The starting design is an antibody Fv set against a bacterial GIY-YIG domain-containing protein.

Target: MKLMKIFYVYILASKKDGFLYTGLTSDLPKRIWEHKEGVAEGHTKSYSIKRLVYYEIHDTFEQAEIREKRIKRWRREWKDRLVEERNPEWNDLYSEICK

Starting design: VH: EVQLVESGGGLVQPGGSLRLSCAASGFTFSKNVMNWVRQAPGKGLEWVGEIPAKAFGGTTHYAESVKGRFTISRDDSKNSLYLQMNSLKTEDTAVYYCAREKGPYDTSDDYISGLDPWGQGTTVTVSS VL: DIVMTQTPLSLSVTPGQPASISCKSSQSLLLLDEDKFVNWVLQKPGQSPQRLIYEVSNRASGVPDRFSGSGSGTDFTLKISRVEAEDVGVYYCMQSGDSPTFGQGTKLEIK

Residues are numbered sequentially along each chain, not by an antibody scheme. The heavy chain sits against target R73, R75, W78 and R81, in a stretch rich in positive charge. The light chain reaches the same stretch, and its CDR-L1 loop also covers target F19, H43 and Y47. All structures and effects on binding here are computed estimates, untested by experiment.

## Variant 1

Q: Gain, loss or no change from heavy-chain E101Q?

A: A predicted loss. In CDR-H3, E101 forms a salt bridge with target R75. Glutamine keeps the shape but removes the charge, which may matter in this design. The variant has no reliable pose to confirm that.

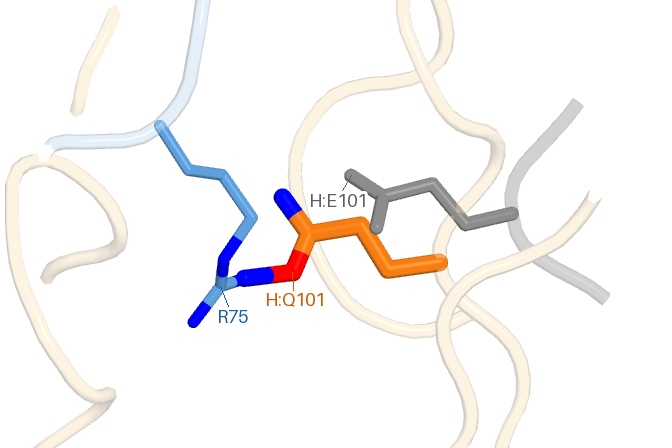
Heavy-chain E101Q beside target R75, with the old side chain gray, the new one orange and the target blue. Only one of the repeated predictions is pictured each time, with dashes for its possible hydrogen bonds; some don't hold up in repeat predictions, and the text doesn't count them.

## Variant 2

Q: Does light-chain P100F improve the fit with the target?

A: No, predicted binding worsens. P100 in CDR-L3 rests against target R75. Phenylalanine may crowd that spot or relax a loop that proline holds in shape, though its placement is uncertain.

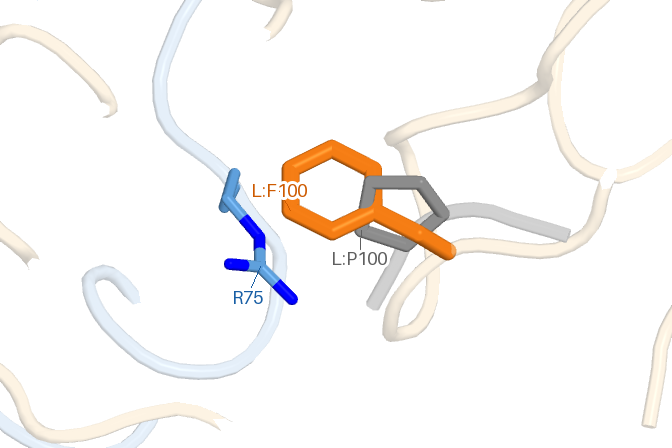
Light-chain P100F beside target R75.

## Variant 3

Q: Tighter or looser binding after light-chain D33G?

A: Looser, by prediction. D33 in CDR-L1 lies against target Y21, hydrogen-bonds to T22 and forms salt bridges with K72 and K79. Glycine has no side chain to make these bonds, and no dependable pose emerges. The starting design may rely on them to stay seated.

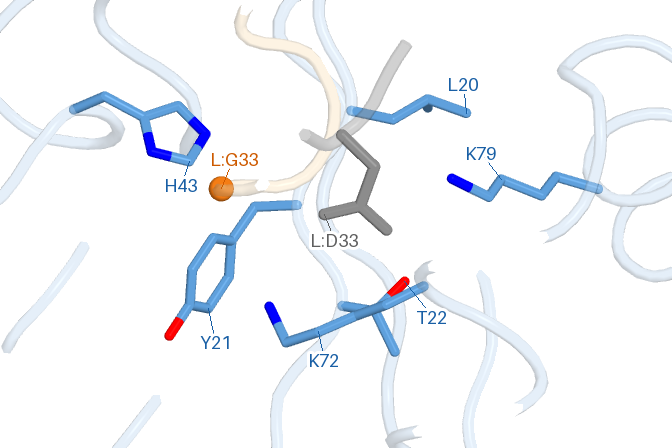
Light-chain D33G laid onto the earlier pose, near target Y21, T22, K72 and K79.

## Variant 4

Q: Would you keep or drop heavy-chain Y105D with light-chain D33G?

A: Drop it; binding is expected to suffer. Y105 in CDR-H3 only grazes target R70. An aspartate might attract that arginine, but the pair also removes light-chain D33's bonds to target T22, K72 and K79. The pose is unsettled, and Y105D's own effect is unknown.

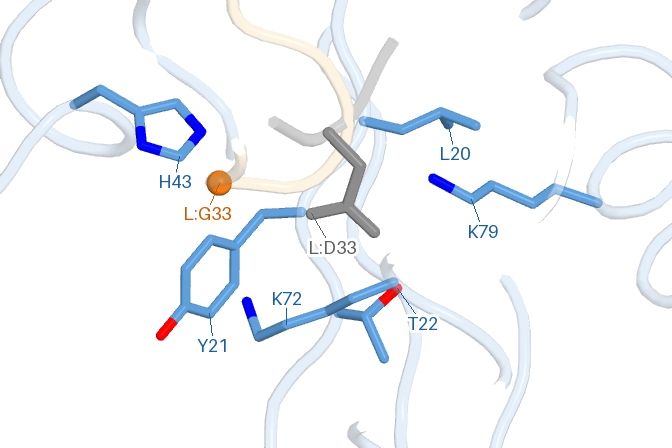
Light-chain D33G from this pair, laid onto the earlier pose near target T22, K72 and K79.

## Variant 5

Q: Gain, loss or no change from heavy-chain V33D?

A: A computed loss. V33 in CDR-H1 sits against target W78. The variant cannot be placed with confidence, but burying a charge beside a tryptophan ring is probably costly.

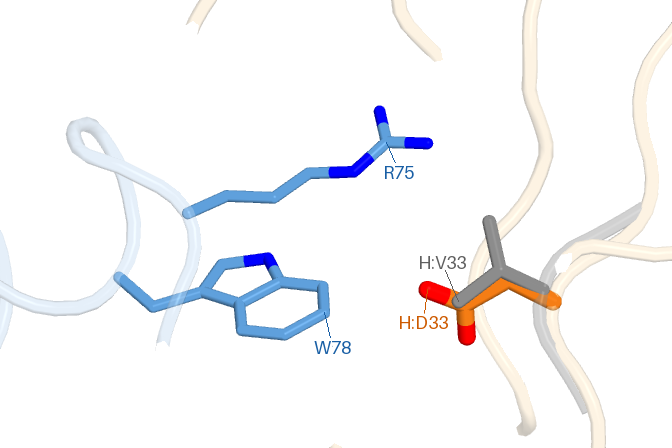
Heavy-chain V33D laid onto the earlier pose, near target R75 and W78.

## Variant 6

Q: Does light-chain L30R improve complementarity at the interface?

A: No, modelled binding worsens. L30 in CDR-L1 nestles among target F19, H43 and Y47. These rings likely suit a compact nonpolar side chain better than a long charged one, although where arginine would sit is unclear.

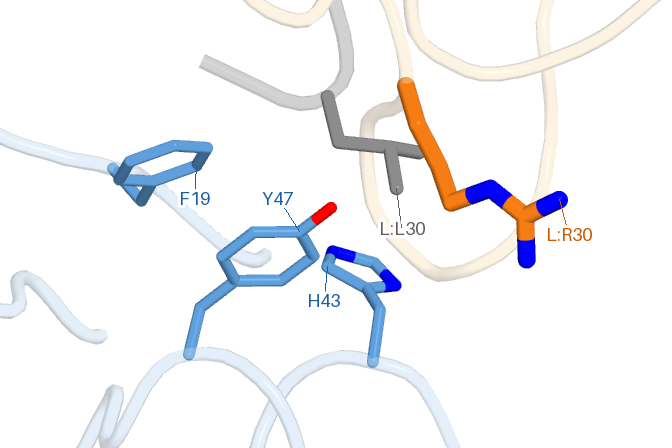
Light-chain L30R laid onto the earlier pose, near target F19, H43 and Y47.

## Variant 7

Q: Tighter or looser binding after light-chain D33W?

A: Looser, as modelled. Tryptophan cannot replace the aspartate's salt bridges to target K72 and K79, and it may be too bulky for the space beside Y21 and T22. No trustworthy pose is available to check this.

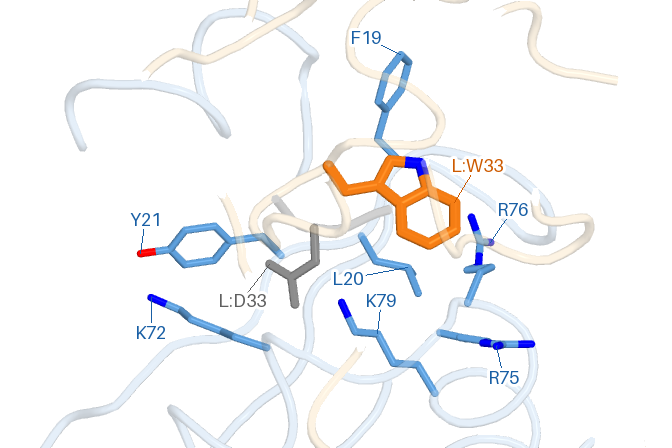
Light-chain D33W near target F19, Y21, K72 and K79.

## Variant 8

Q: Would you keep light-chain E34L or drop it?

A: Drop it; predicted binding suffers. E34 in CDR-L1 leans on target K72 without a salt bridge. Its negative charge may still suit this basic surface better than leucine does, but the new contacts are unresolved.

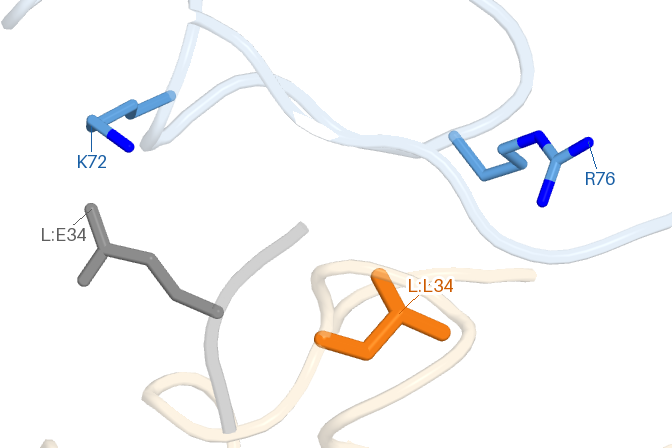
Light-chain E34L laid onto the earlier pose, near target K72 and R76.

## Variant 9

Q: Gain, loss or no change from heavy-chain T107D with light-chain D98T?

A: A predicted gain, and both changes carry forward. In CDR-H3, T107 only brushes target R70, whereas D107 forms a salt bridge with it. In CDR-L3, D98 grazes target R75, and T98 lightly touches R75, R76 and E77. Heavy-chain H61 loses its hydrogen bond to target E77. The new salt bridge is a plausible cause, but neither change is tested alone.

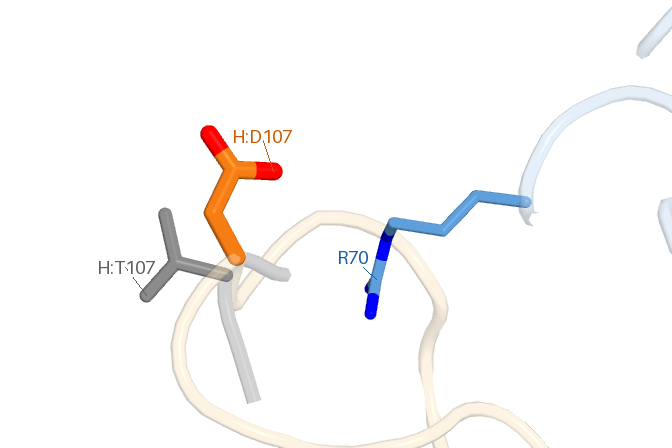
Heavy-chain T107D beside target R70.

## Variant 10

Q: Does heavy-chain S113M with light-chain G97T improve the fit?

A: No, computed binding worsens sharply. S113 in CDR-H3 scarcely reaches target R73, while G97 in CDR-L3 makes a backbone-to-backbone hydrogen bond with target R76. Larger side chains could disturb either site, and with no credible pose the blame cannot be assigned.

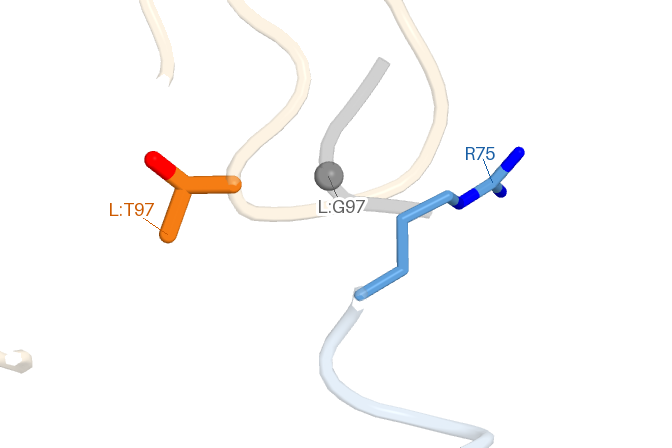
Light-chain G97T near target R75.

## Variant 11

Q: Tighter or looser binding after light-chain D33G in the best design so far?

A: Tighter, by prediction, and the change carries forward. The aspartate's bonds to target T22, K72 and K79 disappear, and glycine only skims target L20 and K79. Meanwhile, light-chain L30 gains packing against target H43. Glycine may let the loop settle differently, but the contacts do not fully explain the gain. The same change hurts the starting design, so its effect appears to depend on heavy-chain T107D, light-chain D98T or both.

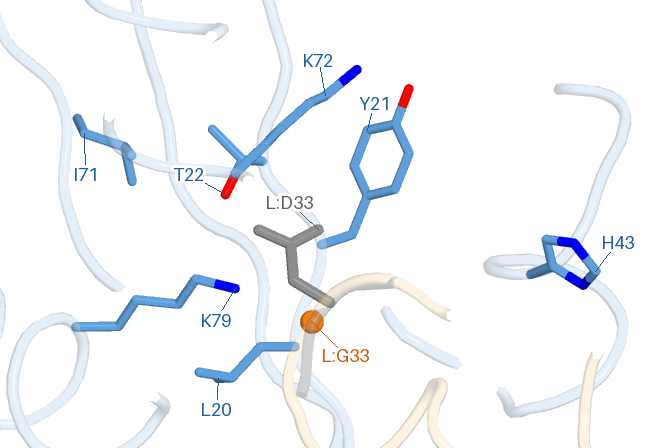
Light-chain D33G near target L20, T22, H43, K72 and K79.

## Variant 12

Q: Would you keep light-chain K36L or drop it?

A: Keep it; modelled binding improves, giving a new best design so far. K36 in CDR-L1 has no steady target contact, whereas leucine lies against target K72. This probably removes repulsion between like charges and adds contact with the lysine's hydrocarbon stem. Heavy-chain Y111 gains packing against target R70 but loses a backbone hydrogen bond to R73, and heavy-chain E101 stops packing against target W78.

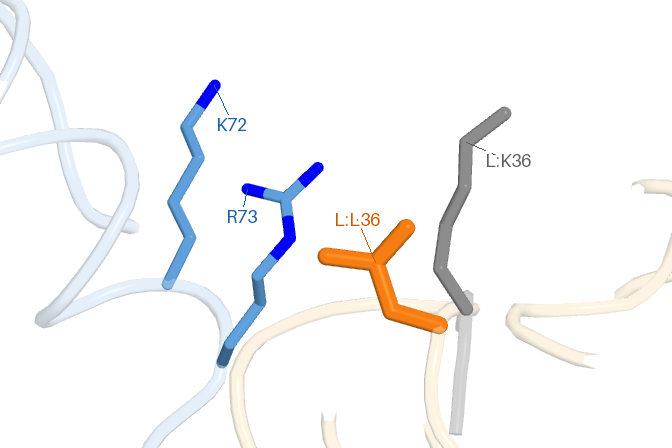
Light-chain K36L beside target K72 and R73.

## Variant 13

Q: Gain, loss or no change from light-chain G97S?

A: A large predicted loss, with no reliable pose. G97 hydrogen-bonds to target R76, backbone to backbone. Both the serine variant and the earlier threonine-containing pair fare badly, suggesting that this close approach needs glycine's small size or backbone freedom.

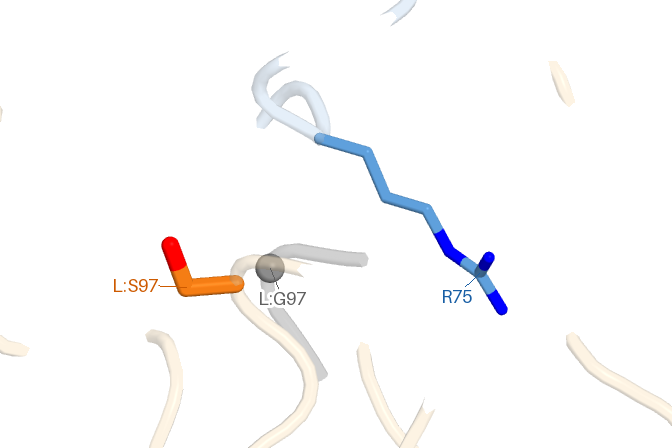
Light-chain G97S near target R75.

## Variant 14

Q: Does heavy-chain F56V improve complementarity with the target?

A: No, predicted binding is about the same, and F56 stays. This CDR-H2 ring rests on target W78 and R81. Valine gives up that packing but keeps the backbone hydrogen bond to R81, so the ring seems to add little.

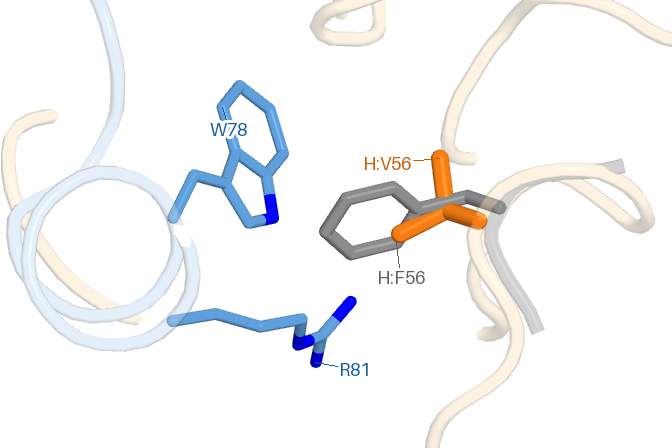
Heavy-chain F56V beside target W78 and R81.

## Variant 15

Q: Tighter or looser binding after heavy-chain P104T/D107Y?

A: Much looser, as computed. P104 in CDR-H3 sits against target W74 and W78, while threonine makes no lasting contact. D107 by now holds target R70 through a backbone hydrogen bond, which tyrosine keeps while adding contact with W74. Three packing contacts vanish elsewhere: heavy-chain F56 with target R81, heavy-chain Y111 with target R70, and light-chain L36 with target K72. Losing the proline's shape or the aspartate's charge may shift the whole binder.

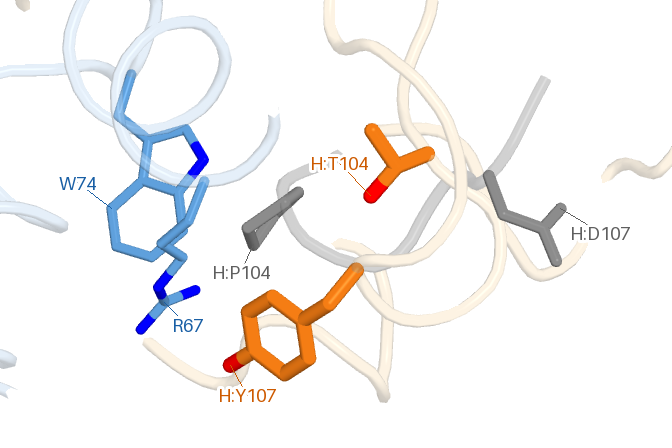
Heavy-chain P104T/D107Y near target R67 and W74, with the old binder laid onto the new pose.

## Variant 16

Q: Would you keep or drop heavy-chain E101Q in the best design so far?

A: Either way; predicted binding hardly shifts, and E101 stays. Glutamine trades the salt bridge with target R75 for a hydrogen bond and packing. The change hurts the starting design, so support elsewhere may now make the charge dispensable.

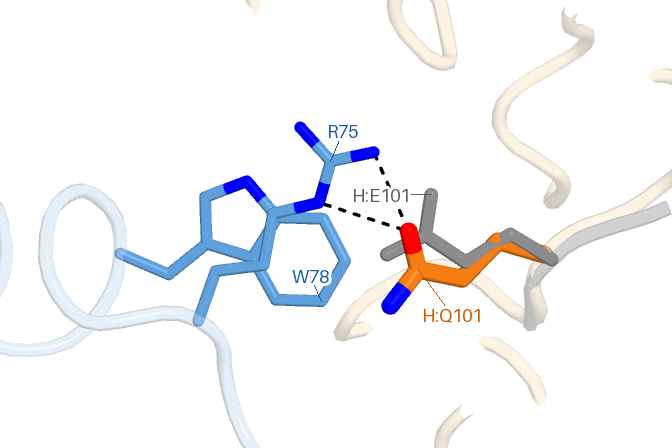
Heavy-chain E101Q near target R75 and W78.

## Variant 17

Q: Gain, loss or no change from light-chain S96E/T98E?

A: A large computed loss. Both original CDR-L3 residues lightly touch target R75, and T98 also grazes R76. Glutamates look well matched to arginines, but long charged side chains flanking light-chain G97 may disrupt its close approach. The pose is too uncertain to tell.

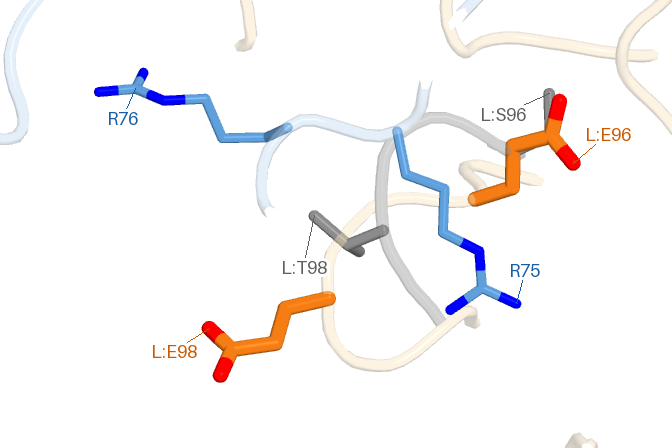
Light-chain S96E/T98E laid onto the earlier pose, near target R75 and R76.

## Variant 18

Q: Does light-chain F37Y/E55H improve the fit at the interface?

A: No, modelled binding is far worse. F37 in CDR-L1 contacts target R73 and W74. Tyrosine stays against R73 and hydrogen-bonds to its backbone but loses W74. In CDR-L2, E55's salt bridge and packing with target R73 dwindle to a faint touch from histidine. Light-chain E34 gains contact with target Y21, but heavy-chain F56 loses packing with target R81, and heavy-chain S108 and Y111 lose contacts with target R70. The missing salt bridge is a likely contributor, though neither change is isolated.

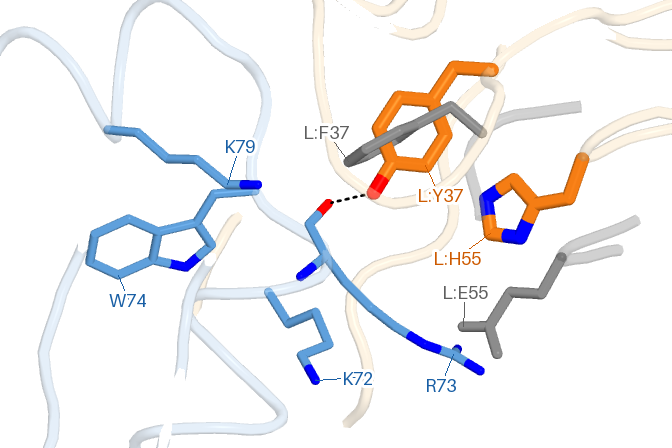
Light-chain F37Y/E55H near target K72, R73, W74 and K79.

## The best design and what the target wants

The best design overall carries heavy-chain T107D and light-chain D33G/K36L/D98T. It is predicted to bind far better than the start, with a confidently modelled interface.

Final design: VH: EVQLVESGGGLVQPGGSLRLSCAASGFTFSKNVMNWVRQAPGKGLEWVGEIPAKAFGGTTHYAESVKGRFTISRDDSKNSLYLQMNSLKTEDTAVYYCAREKGPYDDSDDYISGLDPWGQGTTVTVSS VL: DIVMTQTPLSLSVTPGQPASISCKSSQSLLLLGEDLFVNWVLQKPGQSPQRLIYEVSNRASGVPDRFSGSGSGTDFTLKISRVEAEDVGVYYCMQSGTSPTFGQGTKLEIK

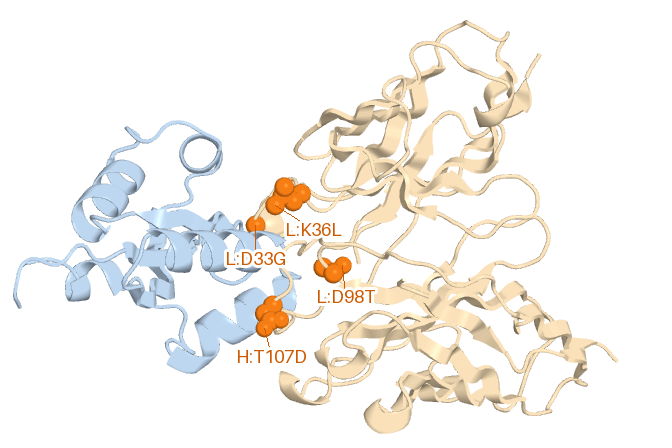
The final complex, with the target pale blue, the binder pale orange and side chains that differ from the start as orange spheres.

The predictions favor nonpolar side chains against the target's aromatic residues: light-chain L30 at target F19, H43 and Y47, and heavy-chain V33 at target W78. Heavy-chain P104 and light-chain F37 cover target W74, though each is tested only in a pair. The ring of heavy-chain F56 appears optional.

Along the basic stretch, they favor well-placed acidic or polar partners: light-chain E55 at target R73, heavy-chain D107 near target R70, and glutamate at heavy-chain 101 facing target R75, where glutamine serves about as well in the final design. Beside target K72, they favor glutamate at light-chain 34 and leucine over lysine at light-chain 36.

They also favor glycine at light-chain 97, against the backbone of target R76, and at light-chain 33 once heavy-chain T107D and light-chain D98T are present. They argue against charges on the aromatic patches, bulky rings at light-chain 33 or 100, and paired glutamates around light-chain G97, even though the target there is positively charged.